The starting design was a 71-residue minibinder that rested two helices against a cyanobacterial thioredoxin.

Target sequence: MVLLVNDRTFNQEVLQSPVPVLVNFEAPWCGLCRIIHPLLLQFQAQCDGEVKLVRINADDNFKLANTYRLKSLPTLILIENGAVKQRLEGFRGRDDLNSALAEIRNSYTKFAKSYTTSEAASVRK

Starting binder: QNHVKKLEMYKKKKSESSEFERLTDGLDGLVEILYEKLQTMNAEEITEEVLKMLREIYGDDYEYKVEVELN

On the binder's first helix, Ile33 lay between the target's Trp29 and its Leu70–Leu73 loop, Leu30 met target Ala65 and Asn66, and Lys37 formed a salt bridge with target Asp59. Binder Leu34 joined Met53, Glu56 and Ile57 of the second helix around target Phe62. All structures and binding changes here were computed predictions, not measurements.

Each round made swaps in the reference, the best binder up to that point.

## Round 1: E56F

Binder Glu56, which lay against target Phe62, became phenylalanine. The swap was predicted to diminish binding sharply. The binder could no longer be placed reliably, so no contacts explained why an extra ring beside Phe62 fared badly.

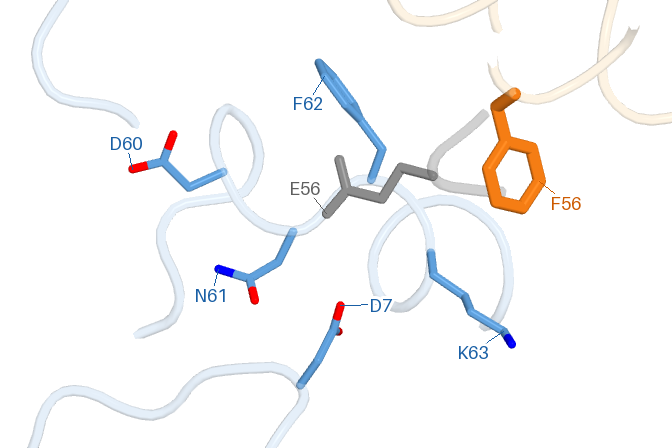
E56F overlaid on the earlier pose near target Asn61 and Phe62, with the old side chain gray, the new one orange and target residues blue. These views use one predicted model apiece and draw its polar contacts as dashes; a bond that most other predictions lack is treated as absent in the text.

## Round 2: G26D

Aspartate replaced binder Gly26, which only grazed target Asn66 and Arg69. The modelled interaction got stronger, and this variant became the reference. Asp26 stayed just as peripheral. Long-range attraction to Arg69 may have helped, but the contacts did not explain the gain.

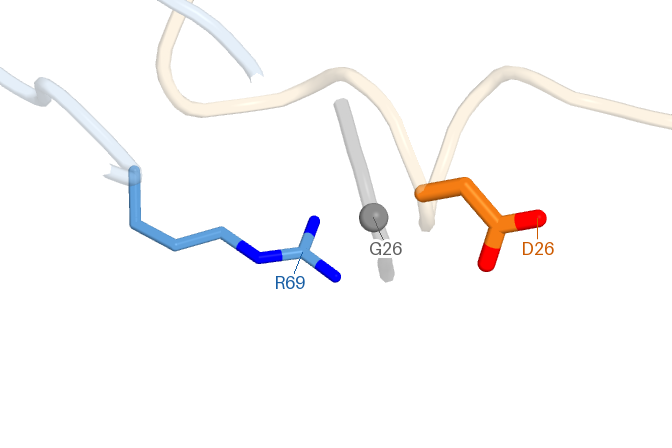
G26D beside target Arg69.

## Round 3: L30R/E49R/M53Y

Binder Leu30 had touched target Ala65 and Asn66, Glu49 had sat near the like-charged target Asp59, and Met53 had met target Phe62. Together the swaps were computed to be highly unfavorable. No dependable pose emerged. Putting a charge in leucine's nonpolar seat may have outweighed any relief of repulsion at Asp59.

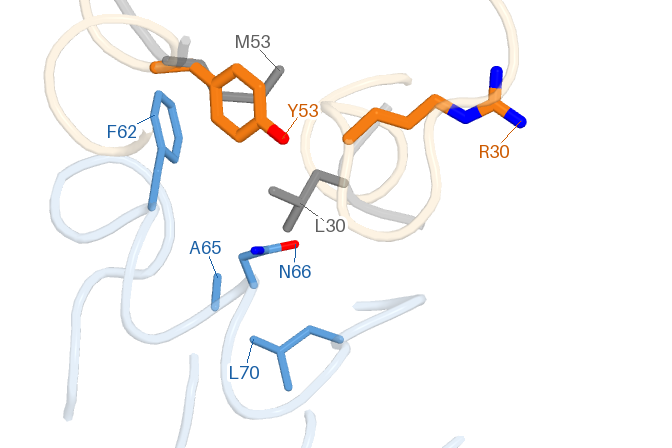
L30R and M53Y with target Phe62, Ala65, Asn66 and Leu70.

## Round 4: L30S/M53V/E56S

These swaps shortened binder Leu30, beside target Ala65 and Asn66, and binder Met53 and Glu56, both against target Phe62. In the reference, Glu56 also touched target Asn61 and hydrogen-bonded to the Phe62 backbone. The modelled interaction got much weaker. Placement became uncertain, plausibly because the smaller side chains covered too little of the target's helix.

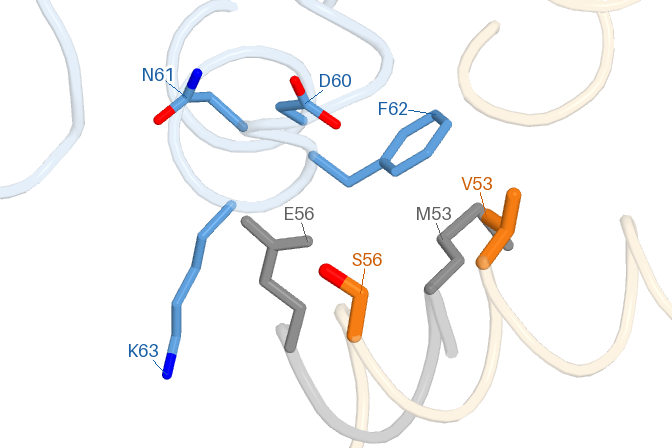
E56S and M53V by the target's Asp60–Lys63 stretch.

## Round 5: I33W/K37L/E56D

Binder Ile33 had lined the target's Leu70–Leu73 loop, Lys37 had engaged target Trp29 and Asp59, and Glu56 had reached target Asn61 and Phe62. This set was predicted to diminish binding greatly, and gave no trustworthy pose. Leucine could not keep lysine's salt bridge, and tryptophan may have been too bulky for the loop.

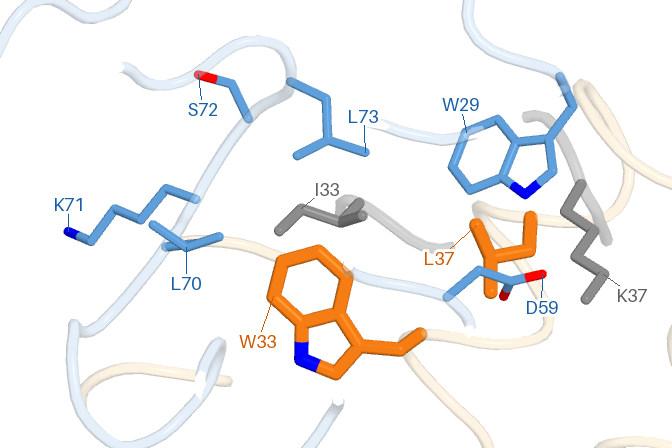
I33W and K37L superimposed on the earlier pose, with target Trp29, Asp59 and Leu70–Leu73.

## Round 6: L34N/E49L/I57K

Binder Leu34 and Ile57 had both contacted target Phe62, the latter also reaching Asn66, while binder Glu49 neighbored target Asp59. The combination was computed to be strongly unfavorable. The binder found no settled position, perhaps because an amide and a charge made poor partners for the Phe62 ring.

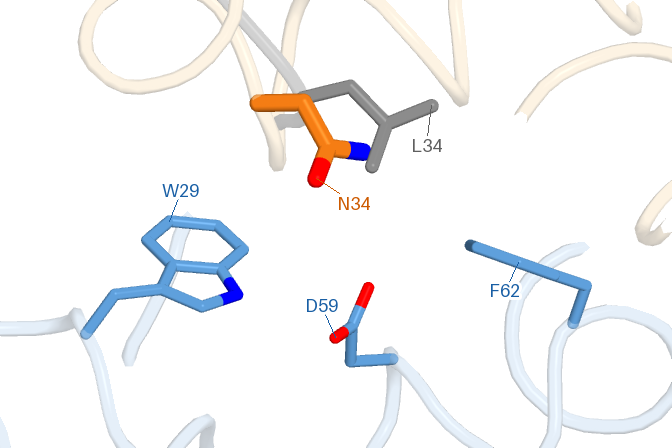
L34N laid over the earlier pose, near target Trp29, Asp59 and Phe62.

## Round 7: L30F/I33L/K37S

Along the binder's first helix, Leu30 had met target Ala65 and Asn66, Ile33 the target's Leu70–Leu73 loop, and Lys37 target Trp29 and Asp59. A far weaker modelled interaction followed, with no reliable pose. Losing the salt bridge while reshaping the nonpolar face could have accounted for it.

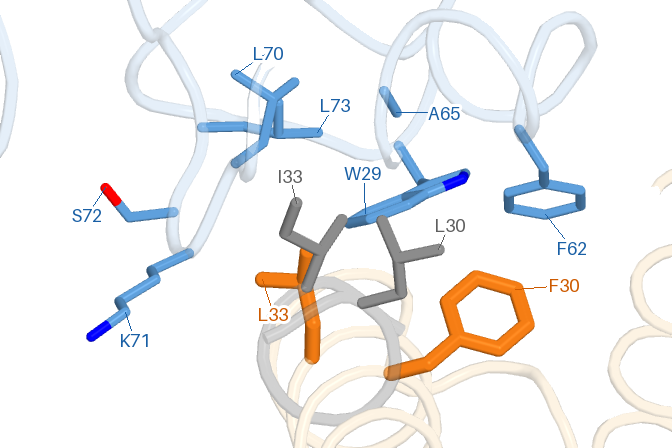
I33L and L30F on the earlier pose, among target Trp29, Phe62, Ala65 and Leu70–Leu73.

## Round 8: E32R/M53L/E56A

Binder Glu32 had brushed target Lys71, while binder Met53 and Glu56 flanked target Phe62. The swaps were predicted to diminish binding severely, leaving the pose unresolved. Alanine could not supply glutamate's side-chain hydrogen bond, and arginine may have repelled Lys71.

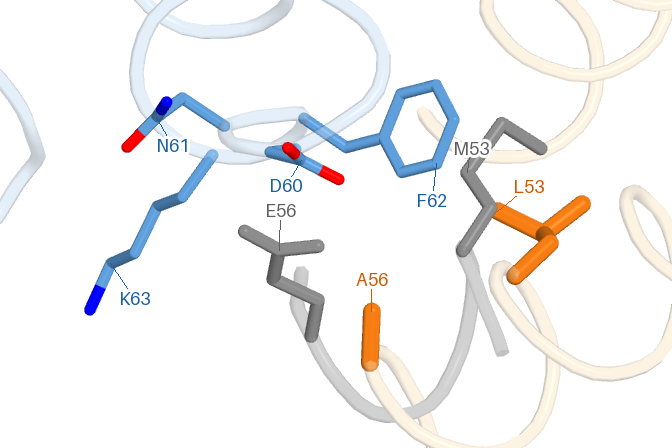
E56A and M53L overlaid on the earlier pose beside target Asp60–Lys63.

## Round 9: I33M/L34F/E56Q

Binder Ile33 had sat between target Trp29 and the Leu70–Leu73 loop, with binder Leu34 and Glu56 against target Phe62. The result was computed to be very unfavorable.

Met33 traded Trp29 for target Ala65, Phe34 spread to target Trp29, Ala58 and Asp59, and Gln56 kept the bond to the Phe62 backbone. Binder Asp26 gained polar links to target Asn66 and Arg69, but binder Leu30 lost Ala65. The added contacts may have reflected a helix displaced by the larger ring rather than a closer fit.

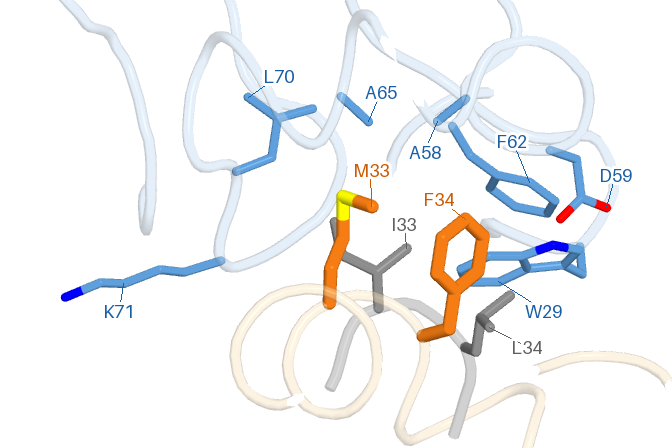
I33M and L34F amid target Trp29, Ala58, Phe62, Ala65 and Leu70.

## Round 10: D26G/E32A/I33M

Binder Asp26, at the fringe of target Asn66 and Arg69, reverted to glycine. Binder Glu32 had skimmed target Lys71, and Ile33 had lain along the same loop. These swaps were predicted to boost binding, and all were carried into the new reference.

Met33 left target Trp29 but kept the loop, reached target Ala58, Phe62 and Ala65, and formed a backbone-to-backbone hydrogen bond with Lys71. Binder Leu34 picked up Trp29, and binder Glu36 bonded to the backbone of target Gly31. Gly26 and Ala32 remained marginal. Flexible, unbranched methionine may have let the helix settle closer, though this round did not isolate it.

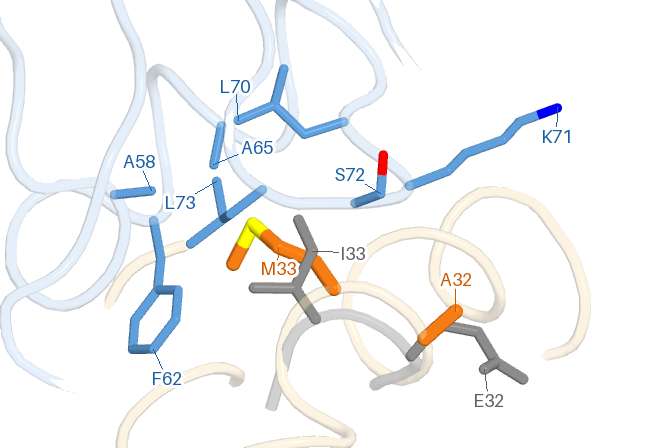
I33M and E32A with target Ala58, Phe62, Ala65 and Leu70–Leu73.

## Round 11: L30I/M53F/I57L

Binder Leu30 had covered target Ala65 and Asn66, and binder Met53 and Ile57 had bordered target Phe62. The modelled interaction became far weaker. Phe53 and Leu57 still met Phe62, and Leu57 added target Lys63, but Ile30 hardly reached the target. Binder Met33 lost its bond to target Lys71 and its contact with Ser72. Since every swap stayed hydrophobic, shape probably mattered.

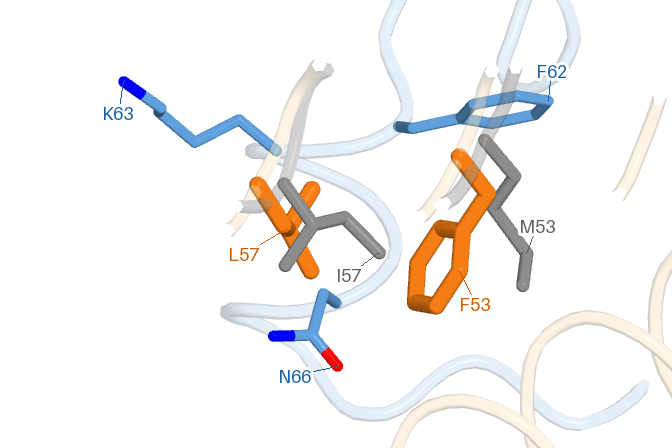
I57L and M53F next to target Phe62, Lys63 and Asn66.

## Round 12: A32E/E36Y/K52I

Binder Glu36 had leaned on target Trp29 and bonded to Gly31. Binder Ala32 had only glancing contact with target Lys71, as did Lys52 with target Asp59, Asp60 and Phe62. The set was computed to be heavily unfavorable, and no credible pose remained. Tyrosine may have crowded Trp29, while isoleucine removed a positive charge near an acidic patch.

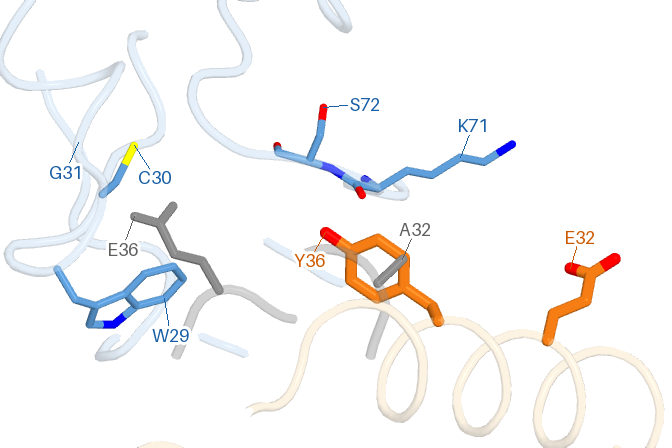
E36Y and A32E placed on the earlier pose, near target Trp29, Gly31 and Lys71.

## Round 13: E16G/D25E/E49H

Binder Glu16 and Asp25 had no lasting target contact, whereas Glu49 sat close to target Asp59. The modelled interaction got stronger, making this variant the reference.

His49 hydrogen-bonded to Asp59 and touched target Phe62, and binder Lys52 gained a salt bridge with target Asp60. Meanwhile binder Met33 lost Phe62, Glu36 lost its bond to target Gly31, and Lys37 lay less snugly against Asp59 while keeping its salt bridge. Gly16 and Glu25 stayed out of the interface, so turning repulsion into a hydrogen bond was the likeliest explanation, although E49H was never tested alone.

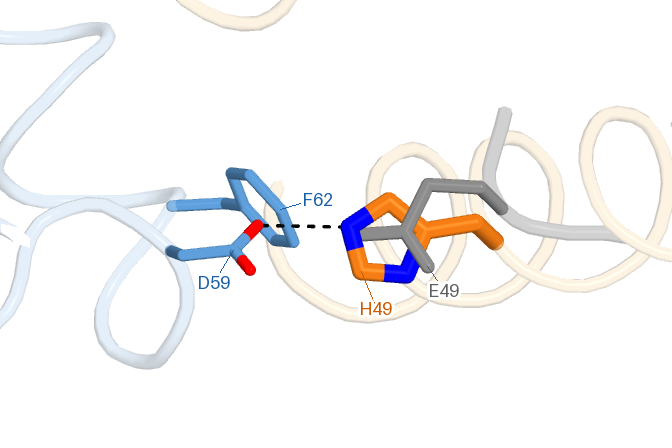
E49H beside target Asp59 and Phe62.

## Round 14: L30V/A32R/K52R

In the reference, binder Leu30 touched target Ala65, Asn66 and Leu70, sharing a backbone hydrogen bond with the last. Binder Ala32 grazed target Lys71, and Lys52 paired with target Asp60. The swaps were predicted to diminish binding. Val30 retained only Asn66, Arg32 stayed peripheral, and Arg52 exchanged the salt bridge for target Phe62 and a bond to the Asp59 backbone. Valine's short reach or the lost charge pair could have been responsible.

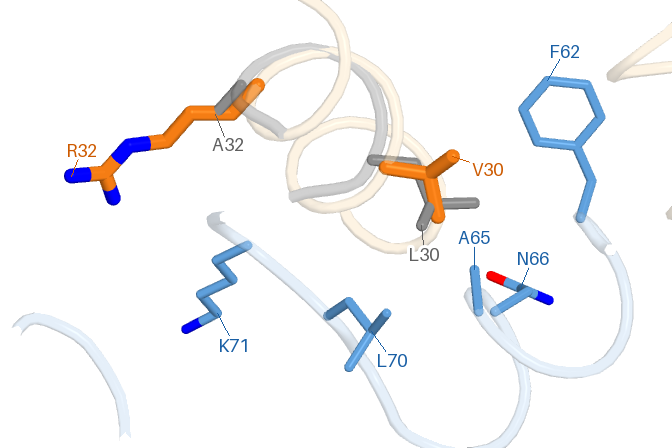
L30V and A32R with target Ala65, Asn66, Leu70 and Lys71.

## Round 15: M33I

Binder Met33, spanning target Ala58, Ala65 and the Leu70–Leu73 loop, returned to isoleucine. This single swap was computed to be strongly unfavorable. Ile33 still touched the loop but lost both alanines and the backbone bond to Lys71, and binder Leu34 parted from target Trp29. This isolated methionine's value, which probably came from its longer, unbranched chain.

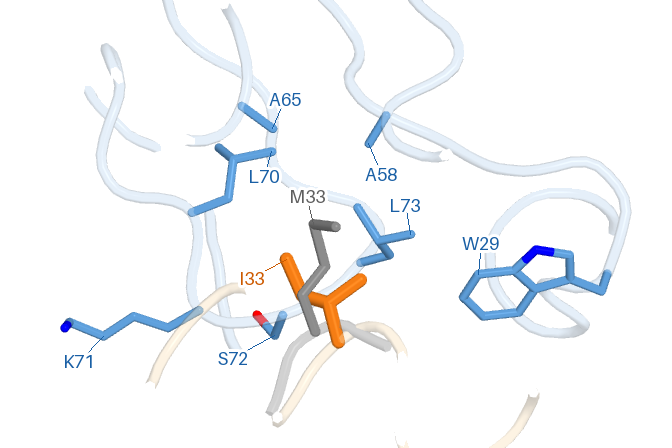
M33I among target Trp29, Ala58, Ala65 and Leu70–Leu73.

## Round 16: L30F

Phenylalanine replaced binder Leu30, which had nestled against target Ala65, Asn66 and Leu70. The modelled interaction got much weaker. Phe30 gained target Phe62 but lost Leu70 and its backbone bond, while binder Glu36 regained its bond to target Gly31. The ring seemingly kept this part of the helix away from the loop.

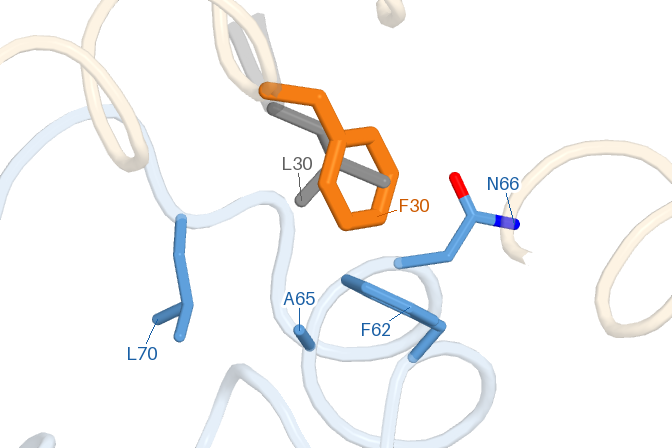
L30F by target Phe62, Ala65, Asn66 and Leu70.

## Round 17: E19K/E25L/L34F

Binder Glu19 and Glu25 had no persistent partners on the target, and Leu34 touched target Trp29 and Phe62. The trio was predicted to diminish binding steeply. Lys19 and Leu25 remained uninvolved. Phe34 added target Ala58 and Asp59, but binder Met33 lost its bond to target Lys71, suggesting that the extra bulk shifted the helix.

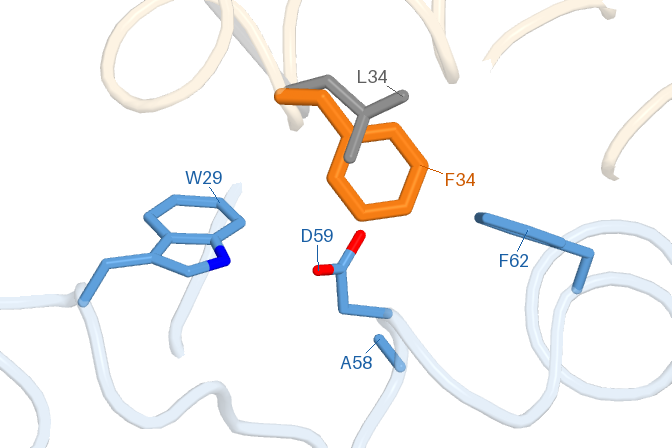
L34F with target Trp29, Ala58, Asp59 and Phe62.

## Round 18: L34F

Binder Leu34, between target Trp29 and Phe62, was swapped alone. The change was computed to be unfavorable, though less so than the previous round's set, implying that the distant swaps had added to that loss. Phe34 kept leucine's partners, so the contacts left the decline unexplained.

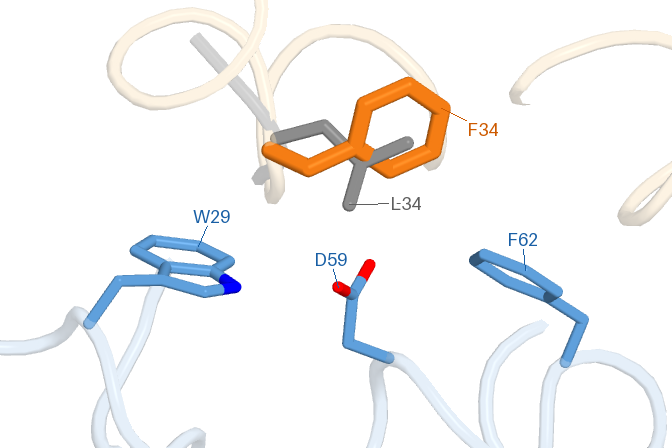
L34F near target Trp29, Asp59 and Phe62.

## The final design and what the target wants

The best design came from round 13, carried E16G/D25E/E32A/I33M/E49H, and had a confidently modelled interaction far stronger than the starting design's.

Final binder: QNHVKKLEMYKKKKSGSSEFERLTEGLDGLVAMLYEKLQTMNAEEITEHVLKMLREIYGDDYEYKVEVELN

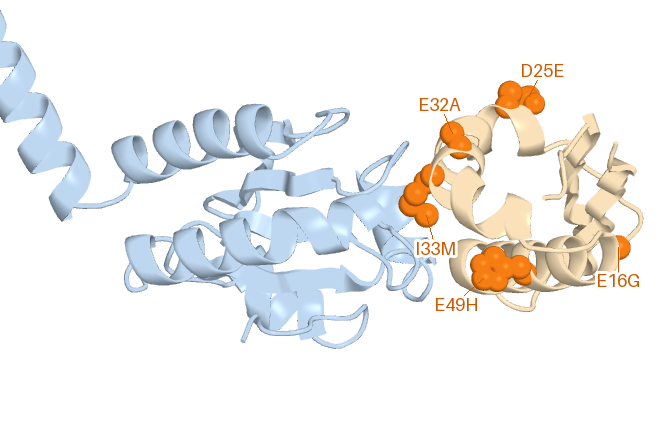
The final complex, with the target pale blue, the binder pale orange and side chains that differ from the start as orange spheres.

The predictions favored a closely fitted nonpolar face on the binder's first helix. Leu30 and Met33 covered target Ala65 and made backbone hydrogen bonds to target Leu70 and Lys71, while Leu34 bridged target Trp29 and Phe62. Single swaps supported all three choices, arguing against isoleucine at 33 and phenylalanine at 30 or 34.

Around that core, the favored design kept binder Met53, Glu56 and Ile57 against target Phe62, where phenylalanine at 56 was poorly tolerated, and binder Glu36 against target Trp29. It met the target's acidic Asp59 and Asp60 with positive or hydrogen-bonding side chains (Lys37, His49 and Lys52), though that evidence came only from combined swaps. Overall, the predictions favored avoiding an acid at binder position 49, polar side chains in the nonpolar seats, and bulk that added contacts at the expense of the backbone bonds to the target's loop.